The target was an ankyrin repeat domain-containing protein from Heyndrickxia, and the binder was a 94-residue minibinder.

Target sequence: MKKEPLNIEIIREFIVAAHGNFEEVKRLVSKEPDLIHSVINWGGDDWESGLGAAAHTGNKEIAVWLLENGARMDIFAAAMLGHLNIVKEILNVYPDVIHSKGPHGIPLIRHAQIGGECALPVYEYLKSIVPEVSNK

Starting binder sequence: MMSAKELFEKIVEENRETLPEEAIEIFEELAEEFDGYALEDLGKLSGNEADDGSFLFKKKLGEKNQLYVIYDAAEDENLVVLVVGKEYYIIRVQ

The two are predicted to dock like this:
Amino acid sequence: MKKEPLNIEIIREFIVAAHGNFEEVKRLVSKEPDLIHSVINWGGDDWESGLGAAAHTGNKEIAVWLLENGARMDIFAAAMLGHLNIVKEILNVYPDVIHSKGPHGIPLIRHAQIGGECALPVYEYLKSIVPEVSNK
Amino acid sequence: MMSAKELFEKIVEENRETLPEEAIEIFEELAEEFDGYALEDLGKLSGNEADDGSFLFKKKLGEKNQLYVIYDAAEDENLVVLVVGKEYYIIRVQ
């Protein structure tokens, strides 16, 4: 049988919760497991998944839980979580991705910075290859 | 130089007609709470200030509400996110 598309309101609730409310994330996913893959458009080019929300707010427990429940890894979450090898391999193949912006226009390097100590190797790596013309 | 108080006051002034009353009141309260703070003080309070001065400042506002101030030093820009229950407001300043 063909499933109906998820209601935009429950998607919004899930994405908002993924910014820091782990209990609500778990509650919503228990009711609707397909929320794991949902993405919302906030307007223009501002797209955000649950994993994206957790990543740019430094919510490692939420990010890891979402990934363990089938969320699709991306370079922004990899940077926040400190997965240096993932970040390096993507940039080795697609170097211009270094200029990519995640949800709300937040740059890749800020995701590594938000990841704190465990993401420090990623932050230092990105800092070492960021063109000087792009600062300020 | 913008202070923390001025950041929140600017949000109120520029968004009074587009944000709900509850969000406006929260920013007004934040402006009072952070009176006398430089914006850089939020970076220090955050505990995650980068070597270029960038930071993510998180603050719980009771049980249902959350504030994020994301400062990007390279762009000299604040992205302010306010969560009010199930509502989510994204405000870019400077």

The site on the target ran from a helix bearing Arg12, Glu13, Val16 and His19, across Trp42, Thr57, His104 and Ile106, to helical residues Arg110, Gln113, Ile114, Tyr123 and Lys127. The binder laid four strands over this surface, with loops reaching the charged residues at either end. All structures were computed, and all outcomes came from scoring those predicted interfaces, without experimental confirmation.

Substitutions refer to the binder. Each mutant was built on and compared with the baseline, the best design up to that point.

## Leu56Phe

With Leu56Phe, predicted affinity increased greatly, and the mutant became the baseline. Like the leucine, this first-strand phenylalanine lay against target Thr57 and Ile114, and its larger ring probably filled the space better. The nearby binder loop also adjusted: Asn48 exchanged a hydrogen bond from its own backbone to target Gln113 for bonds to the backbone of Gln113 and Ile114, while binder Ala50 reached target Tyr123.

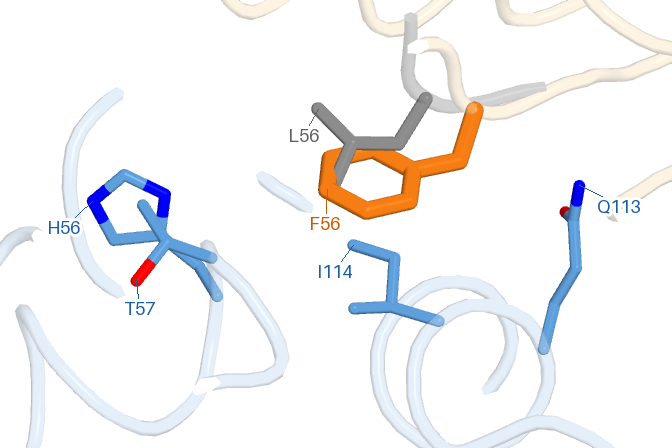
Leu56Phe, with the old side chain in gray, the new one in orange, and target His56, Thr57, Gln113 and Ile114 in blue. Only one of the repeated predictions is pictured each time, with dashes for its possible hydrogen bonds; the text counts only contacts that most of the models share.

## Gln66Asp and Ile90Val

Pairing Gln66Asp with Ile90Val made the modelled interaction much weaker. Gln66, on the second strand, had rested against target Gly20, and Ile90, on the fourth, against target His104. Shortening both side chains may have cost those contacts, but the mutant could not be placed reliably, and the two effects could not be separated.

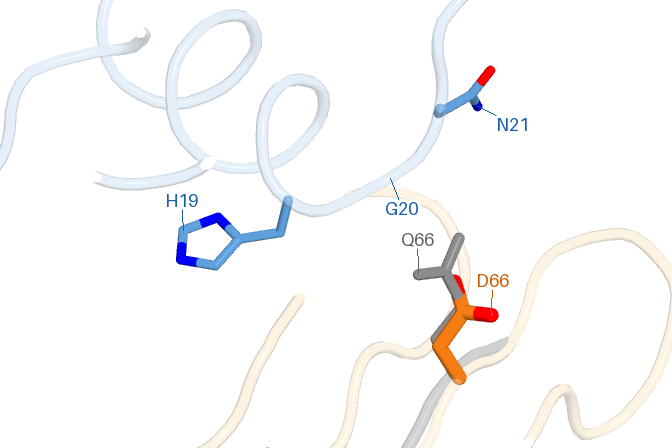
Gln66Asp, overlaid on the baseline pose, near target His19, Gly20 and Asn21.

## Gln66Phe

The Gln66Phe mutant was predicted to bind far more weakly. The ring only grazed target Gly20, where glutamine had packed. Across the interface, binder Asn48 reverted to its starting hydrogen bond and binder Ala50 left target Tyr123, suggesting that a rigid ring here disturbed the seating of the whole sheet.

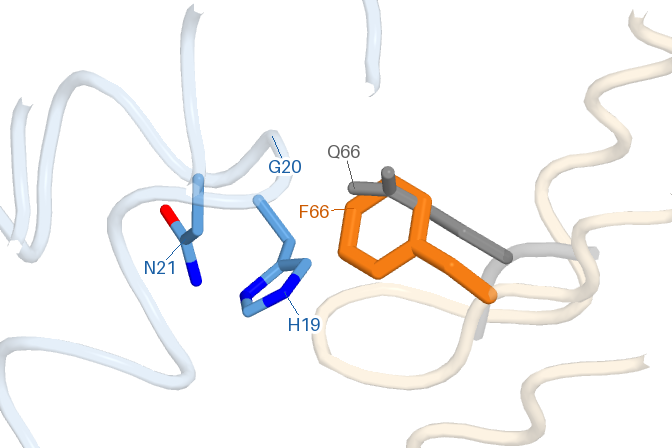
Gln66Phe beside target His19, Gly20 and Asn21.

## Ala50Met and Arg92Asn

Ala50Met with Arg92Asn was far inferior by the score. The loop alanine had fitted against target Gln113 and Tyr123, while Arg92, on the fourth strand, had hydrogen-bonded to the backbone of target His104. No dependable model of the complex emerged. Methionine may have been too bulky, asparagine too short, or both.

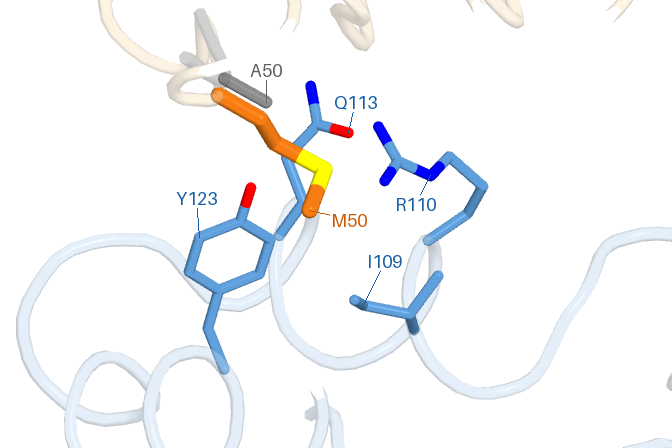
Ala50Met, superposed on the baseline pose, with target Ile109, Arg110, Gln113 and Tyr123.

## Tyr68Ser

Predicted affinity decreased sharply with Tyr68Ser. From the second strand, tyrosine had both hydrogen-bonded to the backbone of target His19 and leaned on target Thr57. Serine kept a hydroxyl but apparently lacked the reach, retaining only a faint touch on Thr57. Binder Gln66 also came off target Gly20, and binder Tyr88 traded its hydrogen bonds to target His19 and His104 for one to Trp42.

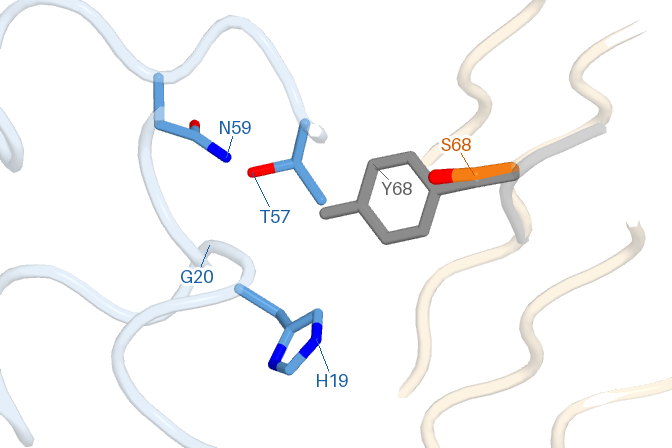
Tyr68Ser among target His19, Gly20, Thr57 and Asn59.

## Val83Met

Val83Met greatly weakened the modelled interaction. In the baseline, this third-strand valine only brushed target Val16 and His19, and with methionine the binder's placement became uncertain. A light contact need not mean spare room: the longer chain may have crowded the helix, or the strand may have preferred a beta-branched residue.

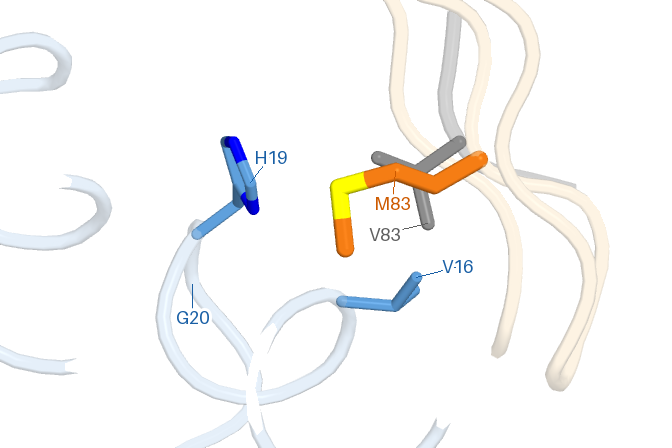
Val83Met facing target Val16, His19 and Gly20.

## Gly85Ile

Gly85Ile brought a large decrease in predicted affinity. The loop glycine had skimmed target Val16, whereas isoleucine made no consistent contact. Binder Val83 settled against target His19, and binder Tyr88 lost its hydrogen bond to that histidine. Glycine allows backbone angles that isoleucine resists, so strain in the loop was a plausible cause.

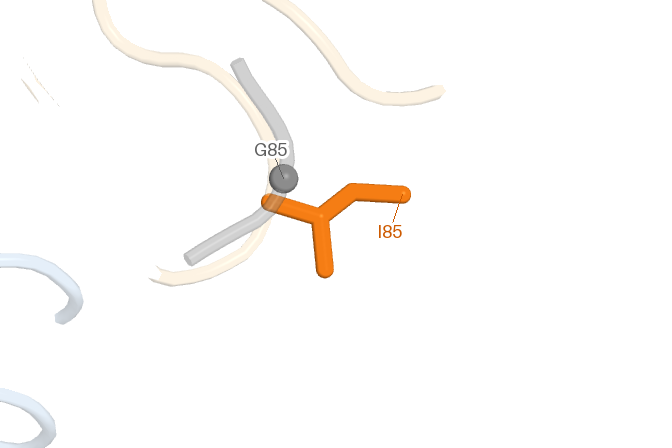
Gly85Ile, with no target residue near enough to be drawn.

## Gln66Tyr

By the score, Gln66Tyr was far inferior to the baseline. Glutamine had lain against target Gly20, but the tyrosine mutant gave no trustworthy arrangement to compare. Together with the phenylalanine result, this suggested that an aromatic ring fitted poorly against that target loop, with or without a hydroxyl.

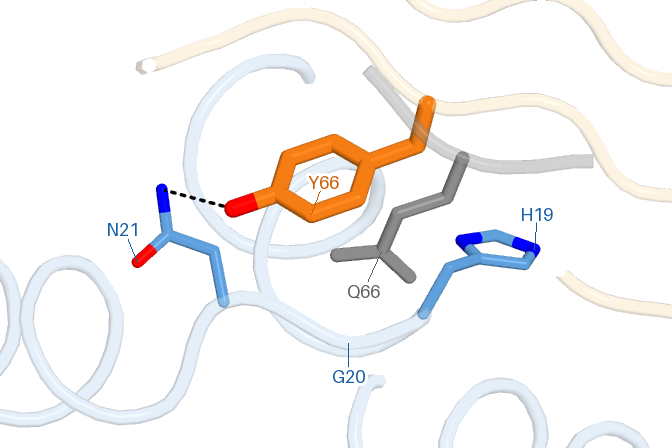
Gln66Tyr next to target His19, Gly20 and Asn21.

## Tyr68Trp and Leu79Asn

The mutant carrying Tyr68Trp and Leu79Asn was predicted to bind much more weakly. Tryptophan lacked the hydroxyl with which Tyr68 could reach the backbone of target His19, and it added bulk near target Thr57. Asparagine put a polar group where third-strand Leu79 had met hydrophobic target Ile106. Either could have been responsible, and the modelled complex was too uncertain to decide.

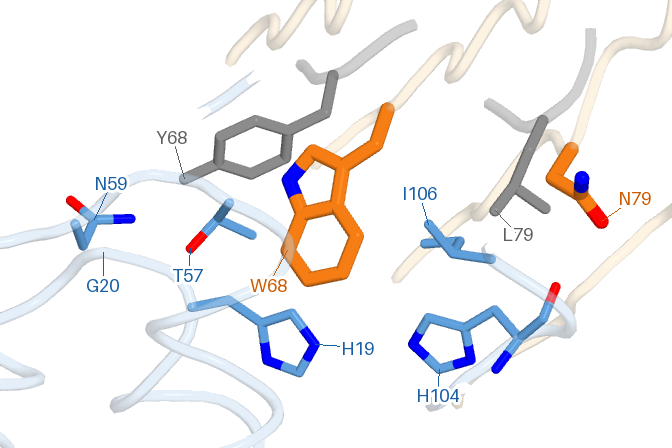
Tyr68Trp and Leu79Asn with target His19, Gly20, Thr57, Asn59, His104 and Ile106.

## Asp52Ile

The modelled interaction became far weaker with Asp52Ile. This loop aspartate had formed a salt bridge with target Arg110, which a hydrocarbon side chain cannot do. The mutant had no reliable placement, but loss of the charge pair was the simplest reading.

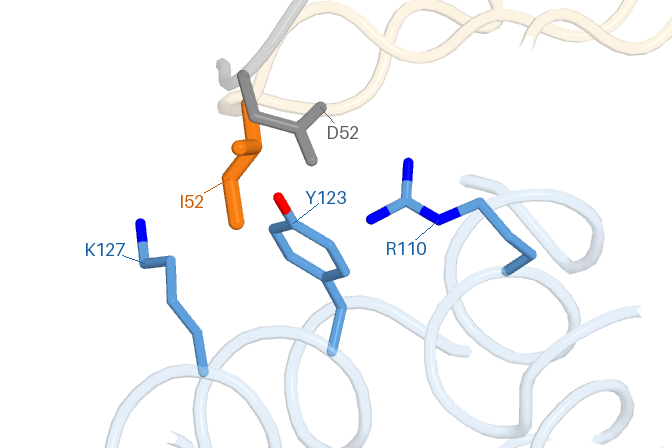
Asp52Ile, laid onto the baseline pose, near target Arg110, Tyr123 and Lys127.

## Phe56Ala

Phe56Ala decreased predicted affinity steeply. It removed the ring that had covered target Thr57 and Ile114, and left the binder's position unresolved. Phenylalanine had now outranked both leucine and alanine, consistent with this patch needing a large hydrophobic partner.

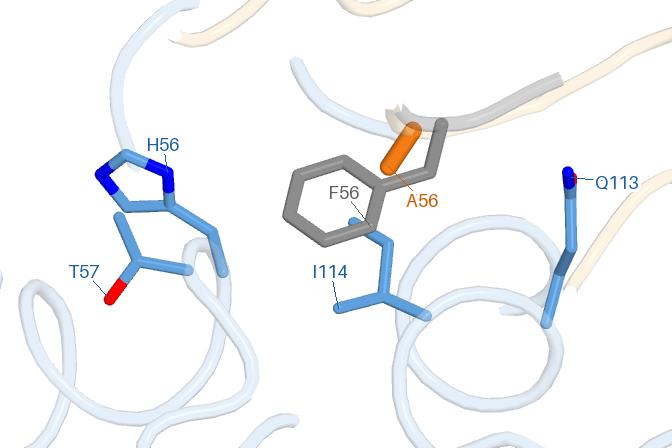
Phe56Ala, overlaid on the baseline pose, with target His56, Thr57, Gln113 and Ile114.

## Glu49Val and Val81Ile

The mutant carrying Glu49Val and Val81Ile was predicted to bind more tightly, and both substitutions joined Phe56 in the baseline. Loop position 49 had no persistent target contact before or after. On the third strand, Ile81 just reached target His56 and His104, which valine had not, while binder Gln66 lost its contact with target Gly20. The extra carbon may have helped fill a gap, but neither substitution was tested alone.

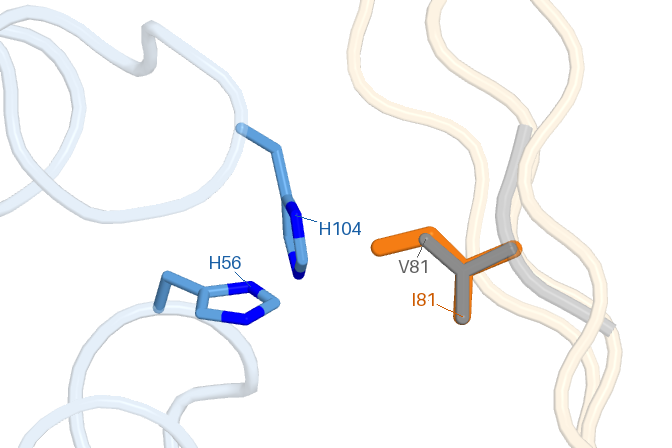
Val81Ile near target His56 and His104.

## Ile70Pro

Ile70Pro proved far inferior by the score. The second-strand isoleucine had packed against target Ile114, whereas proline kept no lasting contact. Having no amide hydrogen, it probably disrupted the sheet too. Binder Asn48 lost its bond to the backbone of target Ile114. A new hydrogen bond from binder Lys58 to the backbone of target Thr57, and packing of binder Ile90 against target Trp42, did not compensate.

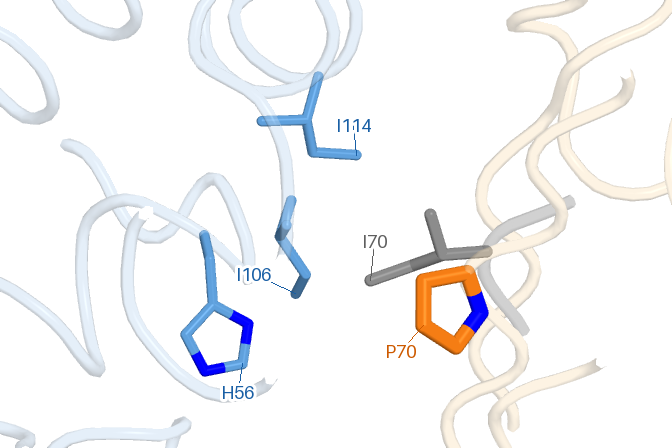
Ile70Pro opposite target His56, Ile106 and Ile114.

## Asp52Glu and Tyr68His

Together, Asp52Glu and Tyr68His decreased predicted affinity. Glutamate preserved the salt bridge to target Arg110, while histidine stayed against target Thr57 but lost the bond to the backbone of target His19. Binder Asn48, Ala50 and Ile70 gave up contacts around target Gln113 and Ile114, although binder Lys58 and Ile90 made the same gains as in the proline mutant. Histidine's shorter reach was a reasonable suspect, but the longer acid could also have shifted its loop.

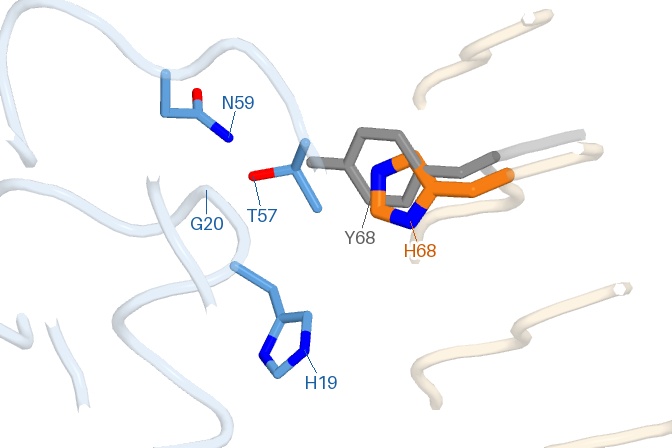
Tyr68His beside target His19, Gly20, Thr57 and Asn59.

## Ala50Asn

With Ala50Asn, the modelled interaction got weaker. Asparagine retained alanine's packing against target Gln113 and Tyr123 and added a hydrogen bond to Gln113, and binder Gln66 returned to target Gly20. However, binder Asn48 lost its bonds to the side chain of target Gln113 and the backbone of Ile114. The new amide seemed to compete with an existing partner in a loop better suited to a small residue.

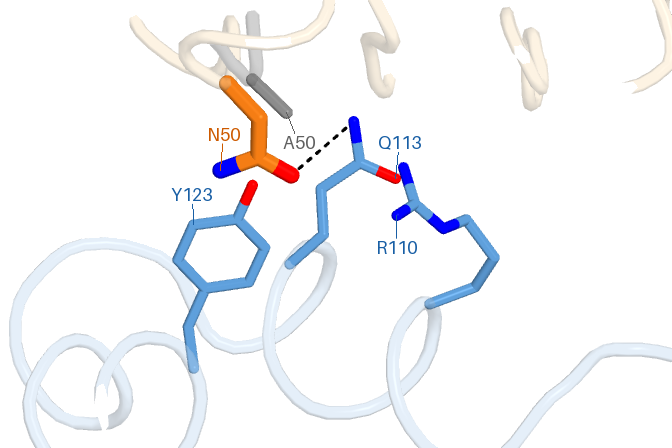
Ala50Asn with target Arg110, Gln113 and Tyr123.

## Tyr88Leu

Tyr88Leu was superior by the score and was carried into the baseline. The fourth-strand tyrosine had contacted target Val16, His19, Trp42 and His104, with a hydrogen bond to His104. Leucine kept only the packing against His19 and Trp42, so the contacts did not explain the gain. A compact hydrophobic side chain may simply have sat more comfortably against those rings.

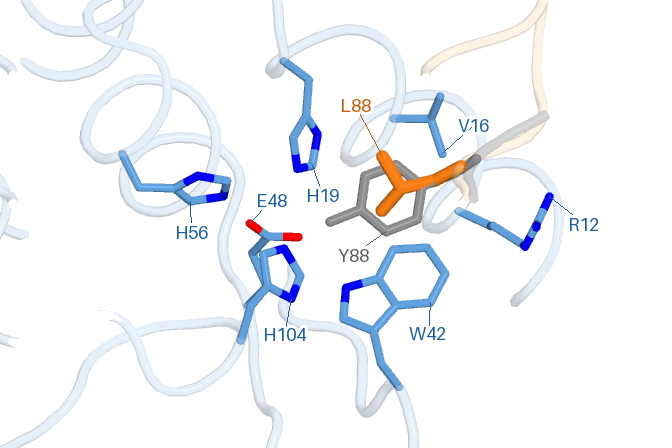
Tyr88Leu among target Arg12, Val16, His19, Trp42, Glu48, His56 and His104.

## Asp51Glu

Asp51Glu left predicted affinity about the same and was not retained. Either acid in this loop formed a salt bridge with target Lys127 while lying near the like charge of target Glu124. Glutamate lost the hydrogen bond to target Tyr123, and binder Asn48 lost its bond to the backbone of target Ile114, suggesting that neither bond was essential here.

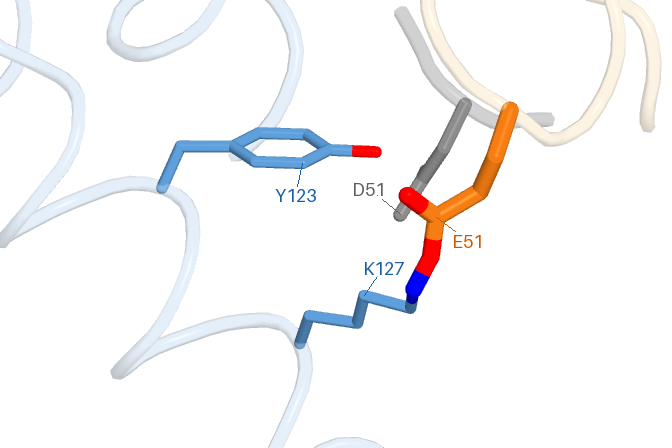
Asp51Glu next to target Tyr123 and Lys127.

## Lys86Asn

Lys86Asn was roughly equivalent by the score, so the baseline kept its lysine. Asparagine maintained the hydrogen bond from this loop's backbone to target Arg12, but gave up the packing and salt bridge with target Glu13. That charge pair apparently contributed little, as is common where water competes at the rim of an interface.

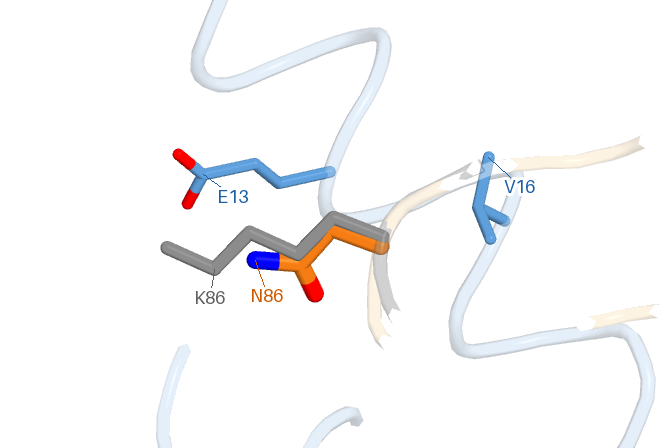
Lys86Asn near target Glu13 and Val16.

## The resulting design

The best design combined Glu49Val, Leu56Phe, Val81Ile and Tyr88Leu, and was predicted to bind far more tightly than the start.

Final binder sequence: MMSAKELFEKIVEENRETLPEEAIEIFEELAEEFDGYALEDLGKLSGNVADDGSFFFKKKLGEKNQLYVIYDAAEDENLVILVVGKELYIIRVQ

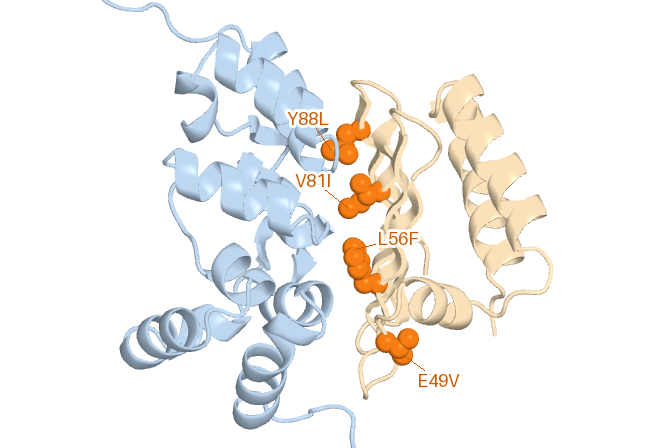
The whole final complex, with the target in pale blue, the binder in pale orange, and side chains that differ from the start as orange spheres.

## What the target wanted

The predictions favored an intact sheet with a closely fitted hydrophobic face. The clearest preference was for a large aromatic residue at binder position 56, over target Thr57 and Ile114. Binder position 68 did best as tyrosine, spanning target Thr57 and the His19 backbone, and position 88 did better as leucine than tyrosine against target His19 and Trp42. Binder Ile70, Leu79 and Ile90 completed the packing over target His104, Ile106 and Ile114, and binder Arg92 bonded to the His104 backbone. Of these four, only Ile70 was varied alone, and binder Val49 and Ile81 were favored only as a pair.

In the loops, the predictions favored an acid at binder position 52 facing target Arg110, and a small residue at 50 that left binder Asn48 free to engage target Gln113. Binder position 51 accepted either acid opposite target Lys127, and the charge at binder position 86 appeared dispensable.

The binder changes they disfavored were aromatic rings at 66, a short side chain at 56 or 68, proline at 70, methionine at 83, and isoleucine in place of Asp52 or Gly85. Overall, the fit of a side chain seemed to matter more than how many contacts it made.